User: My target is phage baseplate assembly protein V from Rhodobacterales, possibly just one domain of it.

Target sequence: MSFQAAEAERRAAGIARSGRVVAVDAAQARAQVSFGGETQSAWLPFMAVRAGAAMVWAPPVVGELVWVLSESGDTAQGVILGSAFTGANPAPSTKAEAVEVHIGDARLVMEDGSLELSAGGVTLTISSAGVAVAGGKVSHDGTDIGKTHKHTHGSPTTSPPI

Starting 90-residue minibinder: SLMAEKDAVAKEVKELLEKAKDIQDPDVREEVDLLKIGLRNVEKSGEEVEAAGFKDAHKVSLLRNYMSAARKYMKYLRQAMAAYEARAAQ

This is the structural model for those sequences.
């Protein structure tokens, strides 16, 4: 193998690297990554789904396995692309045809014919069966407008919804 | 204080690293390496905060972030050790 061919191979091997997030600076929109051993990257930007008029904020979090793309293999010039599920941070779903977002017990789950939001034991579901809220109250400005909601009409108060 | 909390985190990290020092399982070794990075970041950041006389809010915030990161990697290392111990007990 020539010197020039060996050099090209080293550069190619450094273009895309995976590593674990070891620090996040949200105020600067930067993170540091370790690619192995006891070393870490400079502070790198992380890719956003959108970063213009529309913006999506979903930064990498400490512990995630991420991929870093570096022009010419220089990690000082790299960008964090996205994450992979691992044994330490396993996939939250086995539903191949769903789109899901999970943060702890807060969830958004979208499947064919169904949209569900849930957190804290409360679920809101939209489907062909309608809009359903379970496990909690529905309120407007602190006033319950759901199961125990009442209206005054003339003298008597209406019954709660059935 | 912040420096007392940093010292406590660093001490806890060092104790956990000592417990894991002889475990050769690849998953455990990966988490050990990451936690060593976390420890170095906490200690270096602590020095930078002291050198700035606690007057640089960004440096203080980074120290807190590094301590949080170290705690997360202690959790990952404990999980890797528990999984290894379960396999070794078979």
């Amino acid at each position: 193998m020539s010197f020039q061919a060996a050099e090209a191979e080293r550069r190619a091997a450094g273009i895309a690297r995976s590593g674990r997030v070891v620090a996040v600076d949200a105020a600067q929109a930067r993170a540091q990554v370790s690619f192995g051993g006891e070393t870490q990257s400079a502070w790198l930007p992380f890719m956003a789904v959108r970063a213009g008029a529309a913006m999506v904020w979903a930064p990498p979090v400490v512990g995630e396995l991420v991929w870093v793309l570096s022009e010419s293999g220089d990690t000082a010039q790299g960008v964090i692309l996205g994450s992979a599920f691992t044994g330490a941070n396993p996939a939250p779903s086995t539903k191949a045809e769903a789109v899901e977002v999970h943060i702890g017990d807060a969830r958004l789950v979208m499947e064919d014919g169904s949209l569900e939001l849930s957190a804290g034991g409360v679920t809101l579901t939209i489907s062909s069966a309608g809009v359903a809220v379970a496990g909690g109250k529905v309120s407007h400005d602190g006033t319950d407008i759901g199961k125990t909601h009442k209206h005054t009409h003339g003298s008597p108060t209406t019954s709660p919804p059935i | 204080s912040l420096m007392a909390e940093k010292d406590a985190v660093a001490k806890e990290v060092k104790e956990l690293l000592e417990k894991a020092k002889d475990i050769q399982d690849p998953d455990v070794r990966e988490e050990v390496d990451l936690l060593k990075i976390g420890l170095r970041n906490v200690e270096k950041s602590g020095e930078e905060v002291e050198a700035a006389g606690f007057k640089d809010a960004h440096k203080v915030s980074l120290l807190r972030n590094y301590m949080s990161a170290a705690r997360k990697y202690m959790k990952y290392l404990r999980q890797a050790m528990a999984a290894y111990e379960a396999r070794a007990a078979q």

Where does it sit?

Reply: Binder helices 2 and 3 lie across target strands bearing R20, V22 and D25, and loops bearing E38, Q40, W43 and V62. All structures and binding effects here, however plausible, are computed rather than measured.

User: What about E31->Y/N65->F? Binder E31 forms a salt bridge with target R20, and N65 hydrogen-bonds to the target's V24 backbone.

Reply: This mutant is predicted to be severely damaging, with no reliable pose. Lost charge pairing or added aromatic bulk could be responsible.

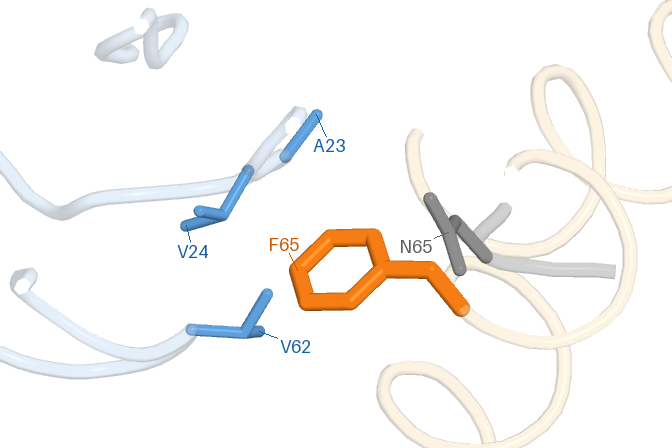
N65->F near target A23, V24 and V62, with the old side chain gray, the new one orange and target residues blue. Here and below, any dashes link polar atoms that lie close in one sampled model; a bond that most other predictions lack is treated as absent in the text.

User: And R40->E/L62->V? R40 hydrogen-bonds to the backbone of target E38, while L62 rests against target D25 and W43.

Reply: Heavy damage is predicted. Binder E40 has no lasting contact, V62 only grazes target D25, and binder D33, K36 and H58 lose contacts, although Y76 gains a hydrogen bond. Glutamate probably suits the acidic loop poorly, and valine seems too short to reach W43.

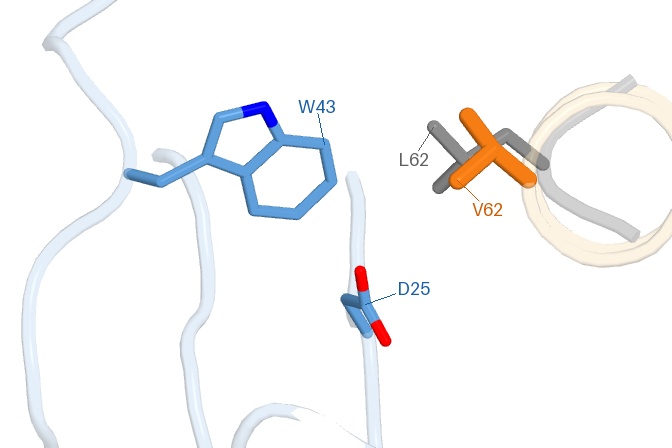
L62->V beside target D25 and W43.

User: How about E31->A/A69->E? E31 pairs with target R20, and A69 sits against target V62.

Reply: The pair is predicted to be very damaging, and no dependable placement emerges. Alanine cannot form the salt bridge, while glutamate may crowd a nonpolar patch.

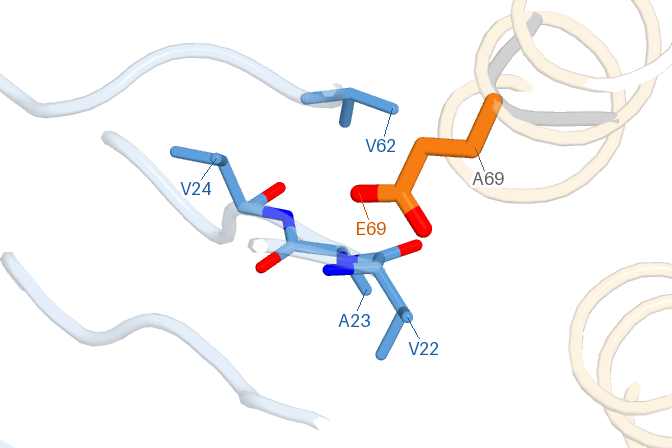
A69->E overlaid on the parent's pose, near target V22, A23, V24 and V62.

User: What of Y73->F/Y76->E? Y73 contacts target V22, V62 and G63 and hydrogen-bonds to the V21 and G63 backbones. Y76 contacts target G63 and A88 and hydrogen-bonds to N89.

Reply: This is predicted to be tolerated, about level with the parent, which stays. F73 keeps the packing, and E76 forms a salt bridge with target R20. Either the tyrosine hydrogen bonds matter little or the new bridge compensates.

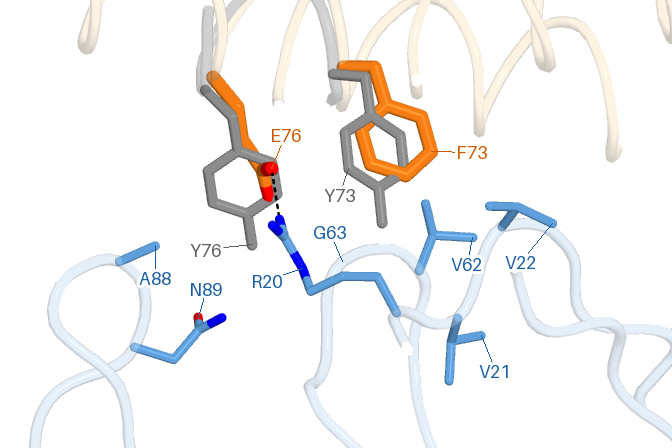
Y73->F/Y76->E amid target R20, V22, V62, G63 and N89.

User: Then E31->N/A69->G, again changing the partners of target R20 and V62?

Reply: It is predicted to be damaging, though less drastically than the previous mutant at these positions. N31 has no stable contact, and G69 only brushes target V62. Binder E30 also loses its bridge to target R20, and Y66 its hydrogen bond to target Q32. Glycine may weaken both packing and the helix.

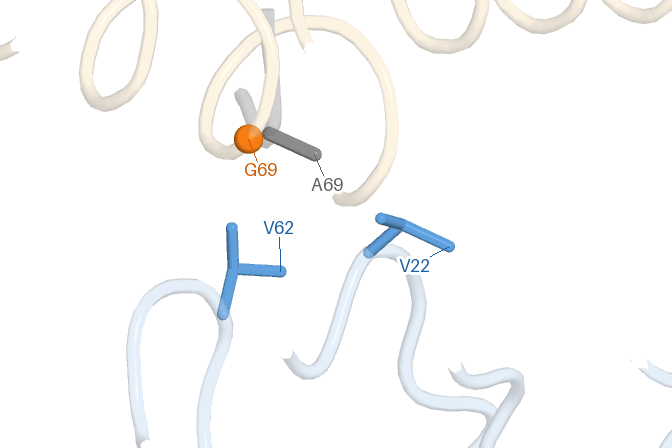
A69->G near target V22 and V62.

User: What about E30->N/A69->Q? E30 also pairs with target R20, and A69 touches target V62.

Reply: The prediction is strongly damaging, with the binder's position left uncertain. Asparagine removes a charge, and glutamine may not fit the alanine's space.

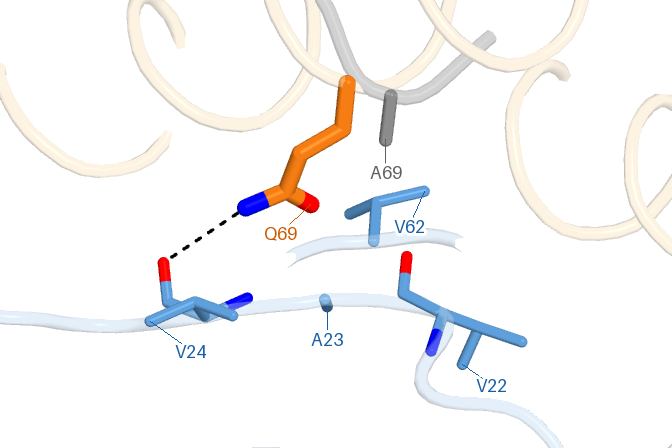
A69->Q near target V22, A23, V24 and V62.

User: And I37->S/N41->Y? I37 lies against target V22, E38 and Q40, and N41 hydrogen-bonds to Q40.

Reply: Together they are predicted to be highly damaging, yielding no trustworthy complex. Serine gives up nonpolar surface, and tyrosine may be too large beside Q40.

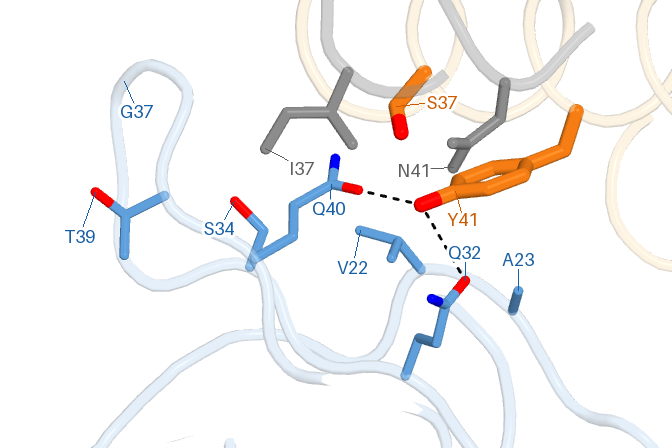
I37->S/N41->Y near target V22, Q32, S34 and Q40.

User: How does L34->W/I37->V fare? L34 leans on target R20, and I37 on target V22, E38 and Q40.

Reply: It is predicted to be severely damaging, and docking is unresolved. Tryptophan may crowd R20, so the subtler shortening to valine cannot be judged alone.

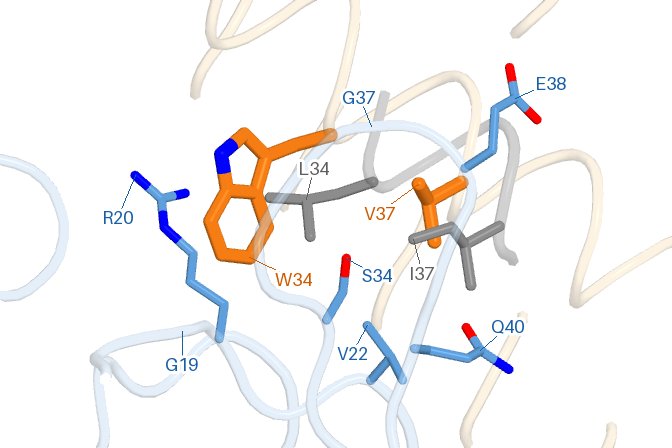
L34->W/I37->V near target R20, V22, E38 and Q40.

User: What about K36->S/Y73->K? K36 both packs and pairs with target E38, and Y73 covers target V22, V62 and G63.

Reply: This mutant is predicted to be deeply damaging, with no convincing pose. Serine forfeits the salt bridge, while lysine probably suits the valine patch poorly.

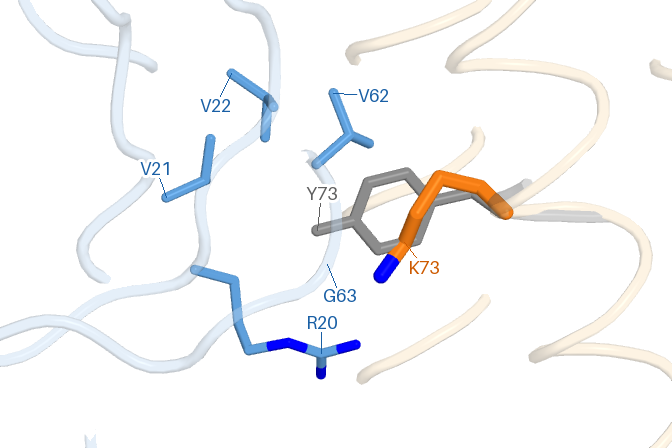
Y73->K overlaid on the parent's pose, near target R20, V22, V62 and G63.

User: And K36->I/K72->R? These lysines contact target E38 and V62, respectively.

Reply: Major damage is predicted, and the binding mode is unclear. Arginine preserves the charge at 72, making the lost E38 pairing a plausible but unproven cause.

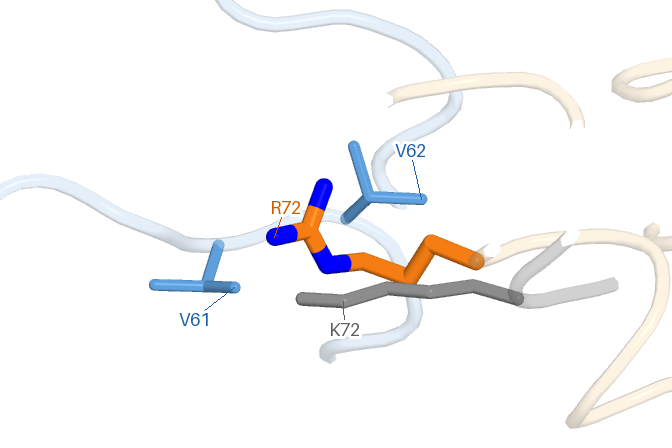
K72->R overlaid on the parent's pose, beside target V61 and V62.

User: What if those partners of target E38 and V62 become K36->S/K72->N?

Reply: That too is predicted to be very damaging. S36 still touches target E38 but without a salt bridge, and N72 hardly reaches target V62. Lysine's charge and length probably both count.

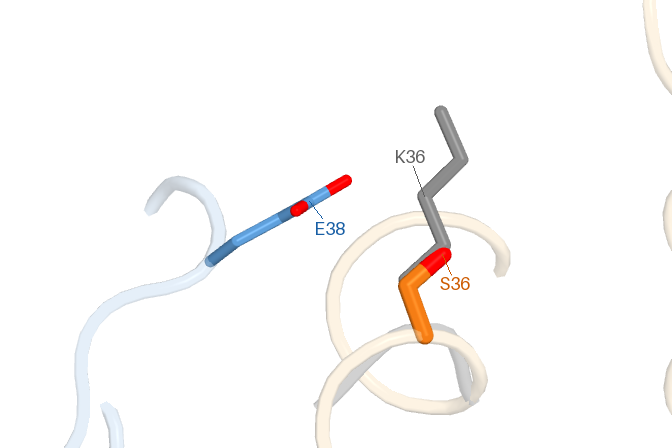
K36->S beside target E38.

User: How about E31->V/D33->G? E31 pairs with target R20, while D33 touches target G37 and lies near the like-charged E38.

Reply: The combination is predicted to be strongly damaging. V31 makes no persistent contact, G33 skims target G37 and E38, and binder Y76 loses target A88 and N89. Any relief of repulsion seems outweighed by the missing bridge or a looser helix.

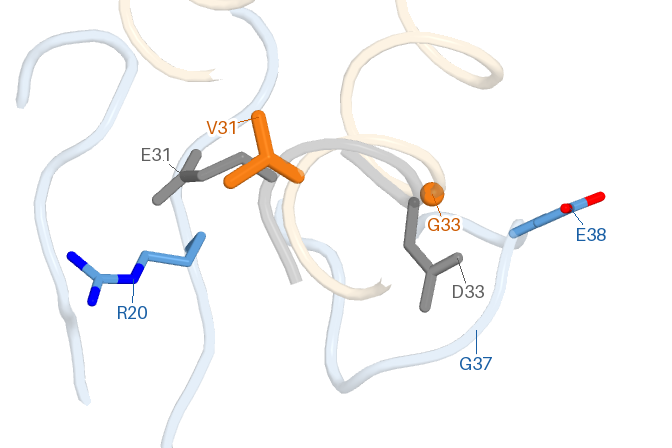
E31->V/D33->G near target R20, G37 and E38.

User: And E50->L/N65->I? E50 has no regular target contact, and N65 hydrogen-bonds to the backbone of target V24.

Reply: This is predicted to be advantageous and becomes the parent. L50 remains off the interface, while I65 packs against target D25. Binder Y76 gains a hydrogen bond to the target's V62 backbone, but D33, I37 and H58 lose contacts with target G37, V22 and D25, respectively. Compact nonpolar packing at 65 may help, though L50 could contribute through the fold.

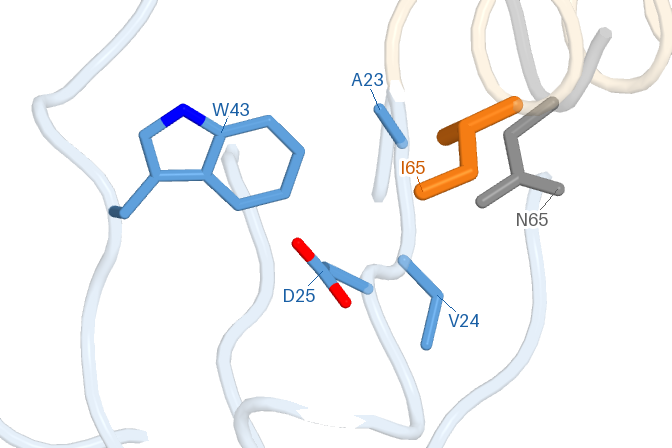
N65->I near target A23, V24, D25 and W43.

User: What about Y73->L/Y76->L? In this parent, Y73 contacts target V62 and G63 and hydrogen-bonds to the V21 and G63 backbones. Y76 touches target G63 and hydrogen-bonds to the V62 backbone.

Reply: The mutant is predicted to be advantageous, so it takes over as parent. L73 rests on target V62, L76 only brushes target R20, V62 and G63, and binder A69 loses target V62. The tyrosine hydrogen bonds appear dispensable. Leucine may favor the helix, but the contacts alone do not explain the gain.

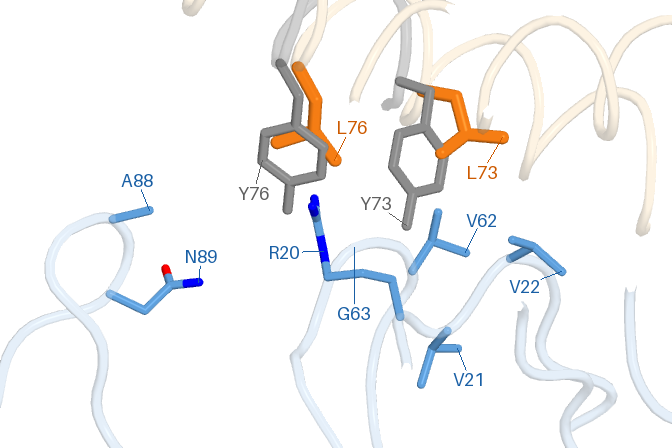
Y73->L/Y76->L amid target R20, V22, V62 and G63.

User: And H58->E/A89->S? Neither binder residue consistently touches the target in this parent.

Reply: It is predicted to be severely damaging, so the parent stays. No reliable pose emerges, and the contacts offer no explanation. Repulsion from target D25, the earlier partner of H58, is only a guess.

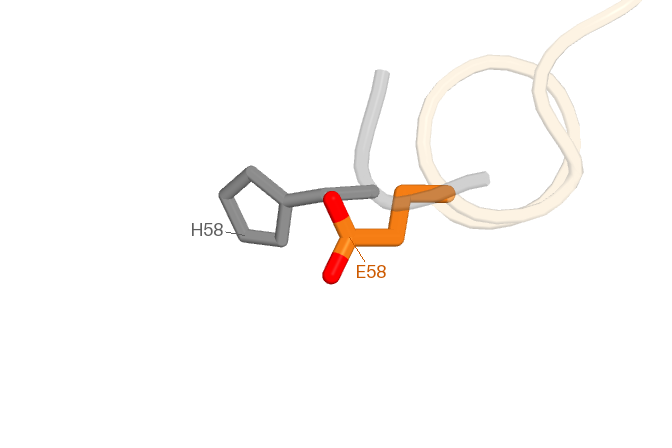
H58->E, with no target residue close enough to be drawn.

User: Which design comes out best?

Reply: The one carrying E50->L/N65->I/Y73->L/Y76->L. It is predicted to bind far better than the start, with a confidently modelled interface.

Its sequence: SLMAEKDAVAKEVKELLEKAKDIQDPDVREEVDLLKIGLRNVEKSGEEVLAAGFKDAHKVSLLRIYMSAARKLMKLLRQAMAAYEARAAQ

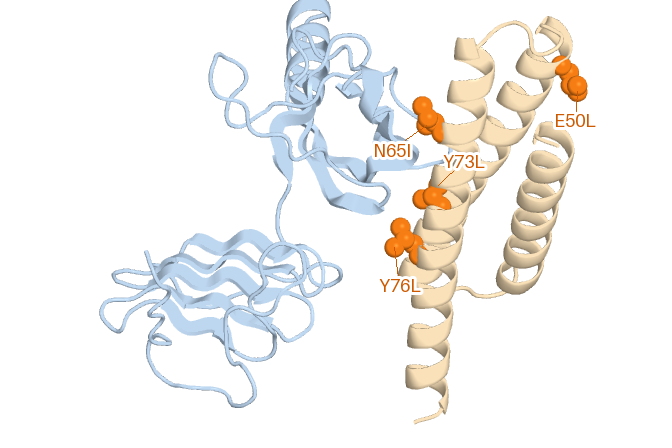
The whole final complex, with the target pale blue, the binder pale orange and side chains that differ from the start as orange spheres.

User: So what does this target want?

Reply: Every mutant pairs two mutations, so individual roles are inferred. On binder helix 2, the predictions favor acidic E30 and E31 plus aliphatic L34 around target R20, and basic K36 and R40 at target E38. Nonpolar I37 and polar N41 meet target Q40.

On helix 3, they favor L62 and Y66 against target W43, isoleucine at 65 against target D25, and small A69 against target A23. The long K72 and a nonpolar residue at 73 cover target V62. Position 76 looks more permissive, with leucine in the best design.

They argue against removing the charges facing target R20 and E38, shortening binder 37, 62 or 72, putting glycine or larger polar residues at 69, and placing lysine at 73. Added aromatic bulk at 34, 41 or 65 also looks risky, as does an acid at 58.